The target was a peptidase from Bacteroidota, possibly just one domain of it.

Target sequence: MGTSLWKVTALRDNSKLKKGMSAEIFQANSVNKPSQRVICENLNSKYGTSISEGSCGLTNFDIIKLS

Starting nanobody, numbered sequentially along the chain: EVQLQASGGGLVQAGGSLRLSCAASGRTSSIAVTAWFRQAPGKEREFVTAILLEHNLTSYTDSVKGRFTISRDNAKNTVYLEMNSLKPEDTAVYYCATRLNPNGNVIYADKGYDYWGQGTQVTVSS

In silico complex, binder last:
């Protein structure tokens, strides 16, 4: 039931995902790290891209909890 | 329930600076996120920056990092956007928007924001 705040940063290129892409992700009602679906949604929204969910596997990211 | 007044736009030469203000009134204690979006002629409205008020966390689109700074003054219920090193591609109508509900995972999408100010025009000449 808590909220959590995360920063994710792409560590490498993967198809339309580009190294260095990042997002601040606010998760209402979760204290767990964001899923690859959530990461994909946030990056596509921030960058106006069409990255597939399959390109956003968690191992492609540095994932830091900010609060 | 929340009213937003955006101001501070104008005409400035490339390399110049402007400070935009977004003054909030009404139920301002409920505001969770304040963001700036911009819309150039013929383009979709795009995310520029946001501040998450509880955490003072800021987020910026990559093209403005290092040049723009979002900040707030809680005593005045006002969020500011300091724009430095302005470029012609920054020319747009700038809108501030607020989000009361912390639910939702995406701060970059305009449809997640509950209240919107009228825009303020920023024009950067070369």
């Amino acid at each position: 039931m808590g909220t959590s705040l995360w920063k994710v940063t792409a560590l490498r290129d993967n198809s339309k995902l580009k190294k260095g892409m990042s997002a601040e992700i606010f998760q209402a009602n979760s204290v767990n790290k964001p899923s690859q679906r959530v990461i994909c949604e946030n990056l596509n929204s921030k960058y106006g891209t069409s990255i597939s969910e399959g390109s956003c596997g968690l191992t492609n990211f540095d994932i830091i909890k900010l609060s | 329930e929340v009213q937003l007044q955006a101001s501070g736009g104008g005409l400035v030469q490339a390399g110049g600076s402007l400070r935009l203000s977004c003054a909030a009134s009404g139920r301002t204690s409920s505001i969770a996120v304040t963001a700036w979006f911009r819309q150039a002629p013929g383009k979709e409205r795009e995310f520029v920056t946001a501040i998450l008020l509880e955490h003072n966390l800021t987020s910026y689109t990559d093209s403005v990092k290092g040049r723009f700074t979002i900040s707030r003054d809680n005593a005045k219920n006002t969020v500011y956007l300091e724009m430095n090193s302005l470029k012609p591609e920054d020319t747009a109508v700038y809108y501030c928007a607020t989000r009361l509900n912390p639910n939702g995972n995406v701060i970059y999408a305009d449809k997640g924001y509950d209240y919107w100010g009228q825009g303020t025009q920023v024009t950067v000449s070369s």

Every structure and binding outcome here came from a computer prediction, and none was measured.

The first candidate combined Leu52→His and Leu57→Glu in the binder's CDR2 loop with Val106→Ile in CDR3, and its complex was predicted to be far weaker than the starting one. Both leucines had rested against the target's Leu5, with Leu52 also reaching its Phe26, while Val106 had sat against its Asn42. The variant could not be placed reliably. Putting polar side chains against a greasy patch may have been costly, but the three swaps could not be judged separately. The starting design remained the parent sequence.

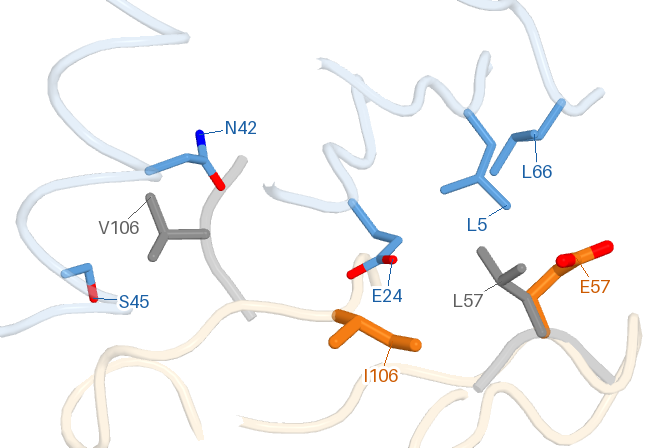
Leu57→Glu and Val106→Ile, laid onto the earlier pose near the target's Leu5 and Asn42, with old side chains in gray, new ones in orange and target residues in blue. Throughout, dashed lines are the polar contacts of just the one model drawn; a bond that most other predictions lack is treated as absent in the text.

According to the structural model, Asn105→Ser, Val106→Ala and Tyr108→Phe together sharply decreased binding. This stretch of CDR3 had lain along a target helix, where Asn105 made a backbone hydrogen bond with Asn42. The binder's Tyr108 had nestled against the target's Ala23, Asn42, Ser45 and Lys46 and hydrogen-bonded to both the side chain and backbone of Glu24. No trustworthy pose emerged, perhaps because trimming all three side chains removed too much at once, and the swaps were dropped.

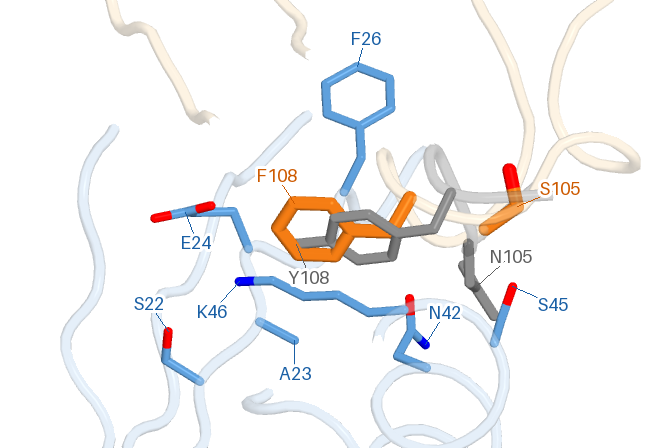
Tyr108→Phe and Asn105→Ser, with the target's Ala23, Glu24, Asn42, Ser45 and Lys46.

Engineered into the parent sequence, His55→Gly, Leu57→His and Val106→Thr tightened predicted binding. Gly55 gave up the histidine's contact with the target's Leu5, but His57 touched both Leu5 and Leu66. Threonine is shaped like valine but carries a hydroxyl, and Thr106 stayed against the target's Asn42 while adding a hydrogen bond to Ser45. That chemistry suited a polar helix face, although the credit belonged to the set. All three swaps were carried forward.

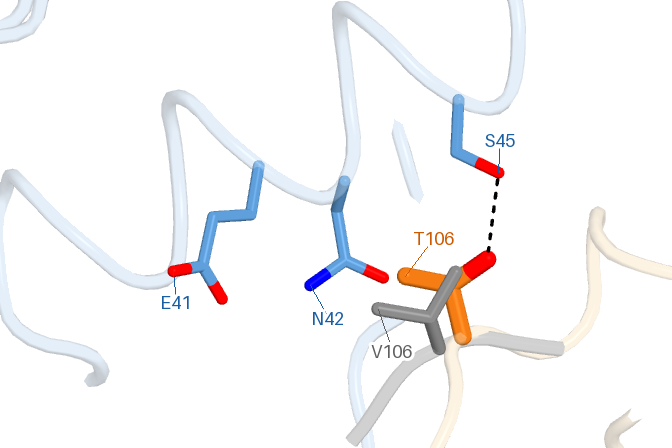
Val106→Thr beside the target's Glu41, Asn42 and Ser45.

With Gly55→Phe, the binder was predicted to hold the target more firmly. Glycine had made no lasting contact, whereas the new ring lay against the target's Leu5, Phe26 and Ser67. The likely benefit came from covering exposed hydrophobic surface on the target's strands with a large nonpolar side chain. Phe55 joined the parent sequence.

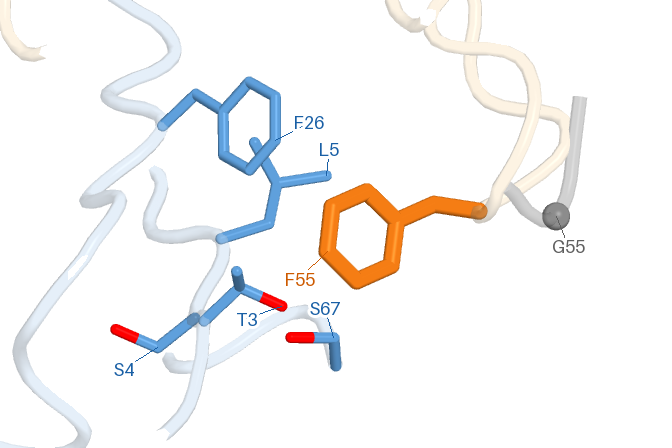
Gly55→Phe, with the old binder laid onto the new pose, near the target's Leu5, Phe26 and Ser67.

Phe55→Tyr, Arg99→Asp and Tyr108→Ile, made together, appeared in the model to impair binding severely. The swaps added a hydroxyl to the ring beside the target's Leu5, reversed a charge at the edge of its Phe26, and removed the tyrosine that bonded to its Glu24. Without a dependable pose, the new contacts could not be read or the blame divided. None of the swaps was kept.

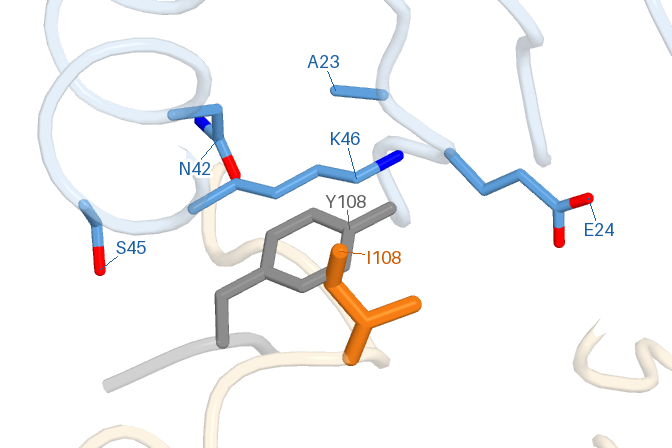
Tyr108→Ile among the target's Ala23, Glu24, Asn42, Ser45 and Lys46.

Our model estimated that Thr106→His greatly diminished binding. Threonine had fitted against the target's Asn42 and Ser45, but histidine touched only Asn42. Farther away, the binder's framework residue Asp62 lost its hydrogen bond to the target's Tyr47. The bulkier ring may have disturbed how the binder sat along the helix, and Thr106 stayed.

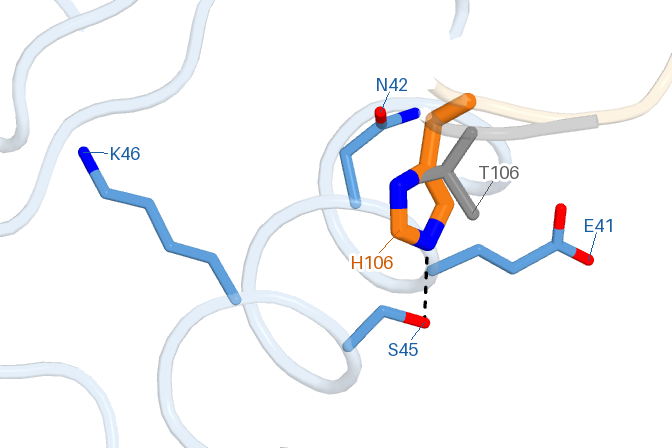
Thr106→His next to the target's Glu41, Asn42, Ser45 and Lys46.

The complex between the target and the Arg99→Met variant was predicted to be tighter than that of the parent sequence. This CDR3 arginine had only grazed the target's Phe26, and methionine made no consistent contact at all, so the contacts did not explain the gain. One possibility was that a neutral side chain was easier to accommodate near a hydrophobic patch. Met99 was carried forward.

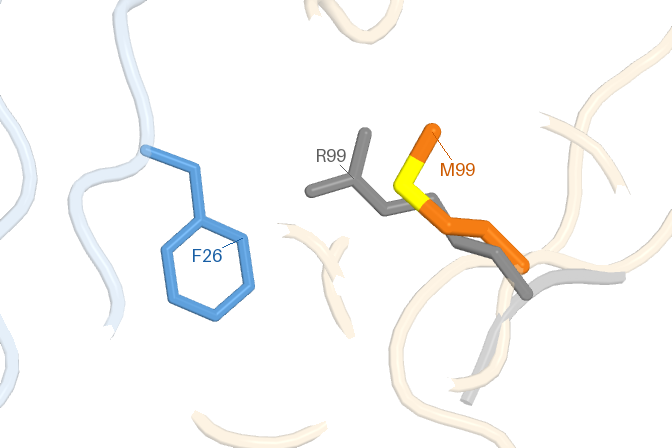
Arg99→Met near the target's Phe26.

According to the structural model, Asn103→Lys decreased binding. The asparagine, in CDR3, had hydrogen-bonded to the target's Asn29, and lysine found no steady partner. The binder's Ile107 gained contact with the target's Phe26, but its Glu54 lost a hydrogen bond to Thr3 and its Pro102 slipped off Ala28. In this version of the loop, the losses seemed to outweigh the gain, and the parent sequence stood.

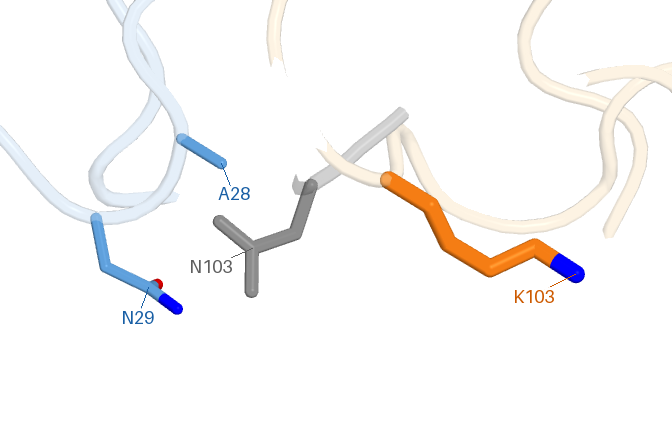
Asn103→Lys beside the target's Ala28 and Asn29.

Introduced alone, Tyr108→Phe loosened predicted binding. The ring still sat against the target's Ala23, Ser45 and Lys46, but without the hydroxyl, the hydrogen bonds to Glu24 disappeared. Other contacts shifted in both directions, including the loss of a salt bridge between the binder's Asp62 and the target's Lys46. The hydroxyl probably helped fix the ring in place, and tyrosine was retained.

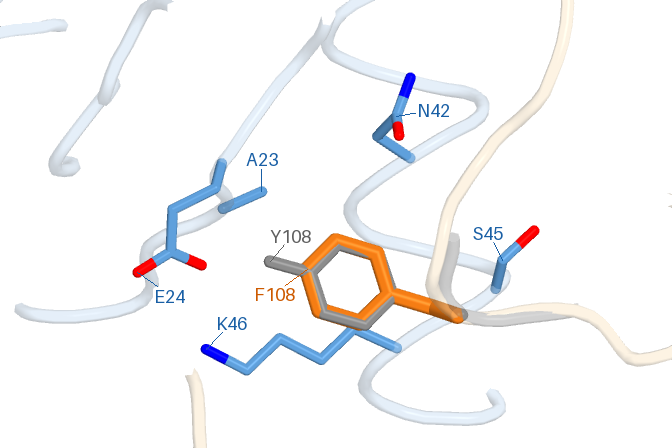
Tyr108→Phe with the target's Ala23, Glu24, Asn42, Ser45 and Lys46.

With Pro102→Leu, the modelled binder held the target about as firmly as before. Proline had touched the target's Phe26 and Ala28, while leucine touched Phe26 and Thr3. The binder's Asn103, Ile107 and Tyr108 picked up contacts, but its Glu54 lost the hydrogen bond to Thr3. This looked like an even trade, and the swap was not adopted.

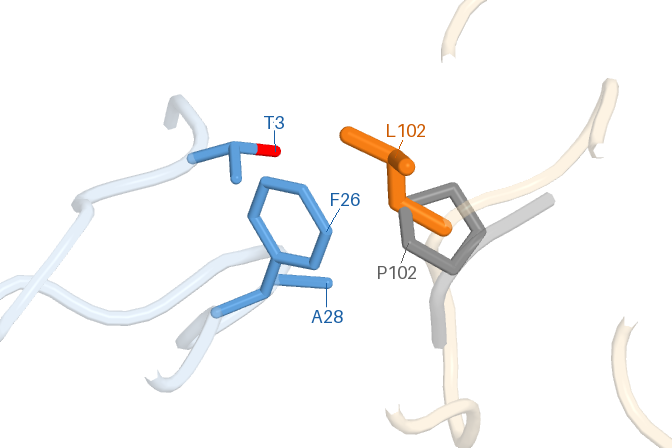
Pro102→Leu near the target's Thr3, Phe26 and Ala28.

The combination of Val33→Ile, Pro102→Leu and Asn103→Lys appeared to improve predicted binding. Ile33, in CDR1, kept valine's contact with the target's Phe26, Leu102 spanned Thr3 and Phe26, and Lys103 only brushed Phe26. The binder's Met99 now reached that ring too, and its Asn105 gained hydrogen bonds to the target's Glu41 and Asn42, although its Leu52 drew away from Leu5 and Phe26.

Separately, Leu102 had been neutral and Lys103 unfavorable. The gain could therefore have come from the larger Ile33 or from the swaps reshaping the loops together, but Ile33 was never tested alone. This candidate became the parent sequence.

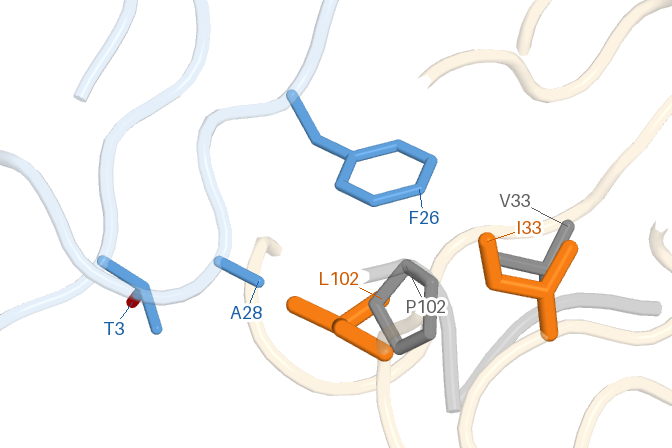
Pro102→Leu and Val33→Ile with the target's Thr3, Phe26 and Ala28.

Our model estimated that Leu102→Ile, Asn105→Leu and Thr106→Leu diminished binding by a wide margin. Ile102 kept the target's Phe26 but lost Thr3, as did the binder's Glu54 and Phe55. Leu105 lay against Phe26 in place of bonding to the target's Glu41 and Asn42, and Leu106 touched Asn42 and Ser45 without threonine's hydrogen bond. Nonpolar contact seemed a poor substitute for polar bonds along this helix, though no swap was isolated. The set was discarded.

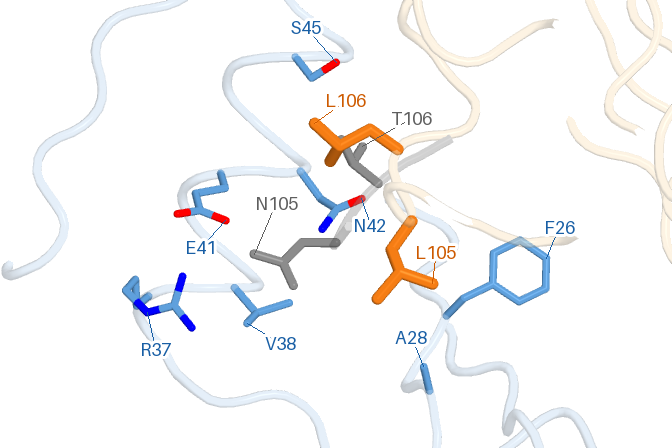
Asn105→Leu and Thr106→Leu near the target's Phe26, Glu41, Asn42 and Ser45.

The complex formed by the candidate carrying Thr58→Pro, Met99→Arg and Gly104→Lys was computed to be much weaker than that of the parent sequence. Positions 58 and 104 only skimmed the target's Glu24 and Phe26, respectively, before and after. Arg99 lost methionine's close fit against Phe26, and the binder's Glu54 came away from the target's Thr3. This agreed with the earlier preference for methionine, but adding a proline and removing a glycine could also have strained the loops. The parent sequence was unchanged.

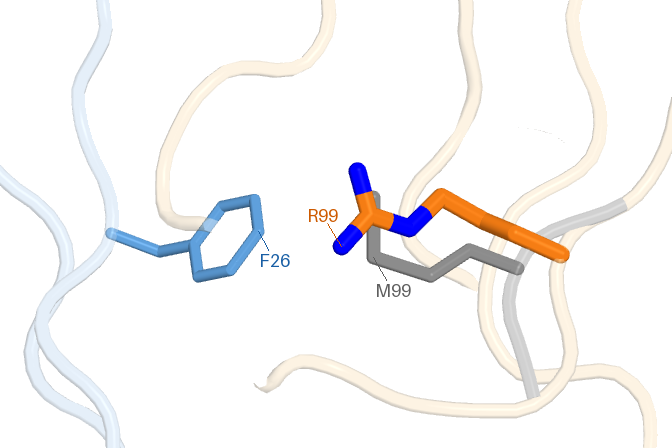
Met99→Arg beside the target's Phe26.

According to the structural model, Tyr108→Ile on its own decreased binding steeply. Tyrosine had touched the target's Ala23, Asn42, Ser45 and Lys46 while bonding to the backbone of Glu24. Isoleucine merely rested against Glu24, and the binder's Asn105 also lost its bond to the target's Glu41. Phenylalanine had cost less in an earlier parent sequence, which suggested that the ring mattered as well as the hydroxyl for bridging strand and helix. Tyr108 stayed.

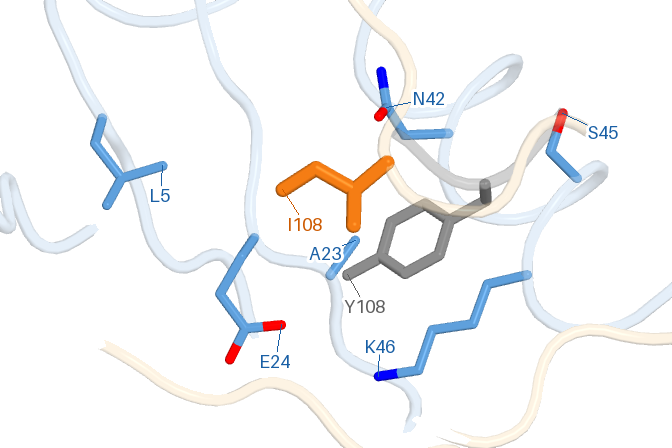
Tyr108→Ile with the target's Ala23, Glu24, Asn42, Ser45 and Lys46.

Engineered into the parent sequence, Lys111→Arg left predicted binding about where it was. This CDR3 lysine had no stable contact, and arginine only just reached the target's Ser45. Exchanging one positive side chain for another at the rim of the interface probably changed little, and lysine was kept.

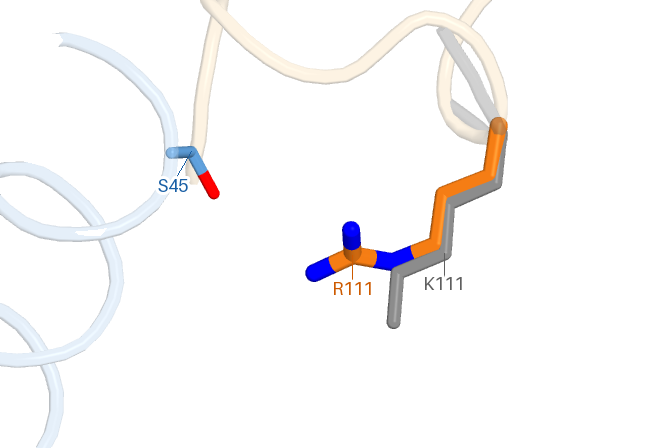
Lys111→Arg near the target's Ser45.

With Leu52→Phe, Ser59→Tyr and Leu102→Phe, the binder was predicted to hold the target far less firmly. Phe52 made fuller contact with the target's Leu5 and Phe26, but Tyr59 lay against Glu24 without serine's hydrogen bond, and Phe102 traded Thr3 for Ala28 while staying on Phe26. The binder's Glu54 and Phe55 lost their holds on the target's Thr3 and Ser4, respectively. Three added rings may have crowded the interface, and none was carried forward.

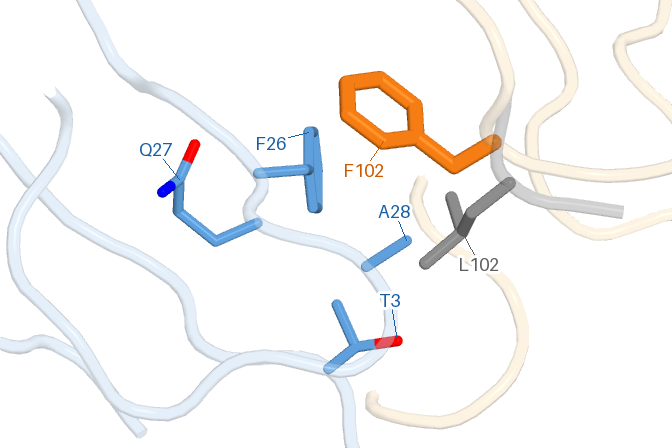
Leu102→Phe among the target's Thr3, Phe26, Gln27 and Ala28.

Together, Leu102→Ile, Asn105→Gln and Tyr108→Gln appeared to impair modelled binding badly. The original residues had engaged the target's Thr3 and Phe26, its Glu41 and Asn42, and the site around its Glu24, respectively. The variant yielded no reliable pose. Glutamine can form hydrogen bonds but lacks tyrosine's broad ring, a plausible cause that could not be separated from the other swaps. The parent sequence stood.

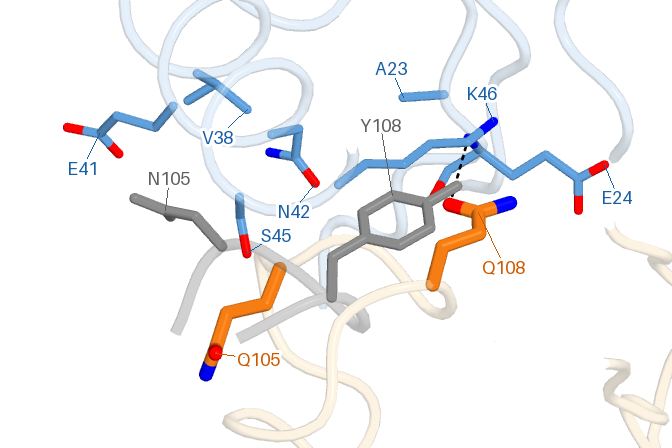
Tyr108→Gln and Asn105→Gln near the target's Glu24, Glu41, Asn42, Ser45 and Lys46.

The best design overall carried Val33→Ile, His55→Phe (by way of glycine), Leu57→His, Arg99→Met, Pro102→Leu, Asn103→Lys and Val106→Thr. It had a confidently modelled interface and was predicted to bind far better than the starting nanobody.

Final sequence: EVQLQASGGGLVQAGGSLRLSCAASGRTSSIAITAWFRQAPGKEREFVTAILLEFNHTSYTDSVKGRFTISRDNAKNTVYLEMNSLKPEDTAVYYCATMLNLKGNTIYADKGYDYWGQGTQVTVSS

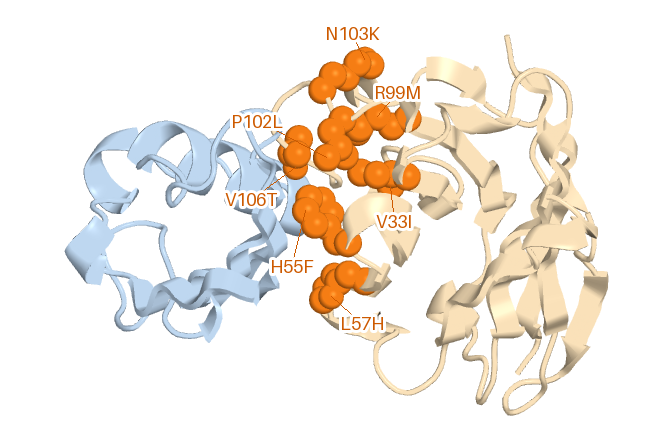
The whole final complex, with the target in pale blue, the binder in pale orange and side chains that differ from the start as orange spheres.

The predictions favored nonpolar cover for the target's Leu5 and Phe26. The binder's Phe55 reached both, while Ile33, Met99, Leu102 and Ile107 gathered around Phe26. Single swaps supported phenylalanine over glycine at 55 and methionine over arginine at 99.

Around that patch, the predictions favored polar partners. Tyr108 had the strongest support, with its ring against the target's helix and a hydrogen bond to the backbone of Glu24. The compact Asn105 and Thr106 bonded to the target's Glu41 and Asn42. In the final model, the binder's His57 and Ser59 also bonded to the target's Glu24, Glu54 to Thr3, and Asp62 to Lys46 and Tyr47, though their individual worth was not tested.

The clearest things to avoid were replacing Tyr108 and putting a bulky histidine at 106. With less certainty, because the swaps came in groups, the predictions also disfavored leucines at 105 and 106 and aromatic rings added at 52, 59 and 102 together, both of which gave up hydrogen bonds for more nonpolar contact.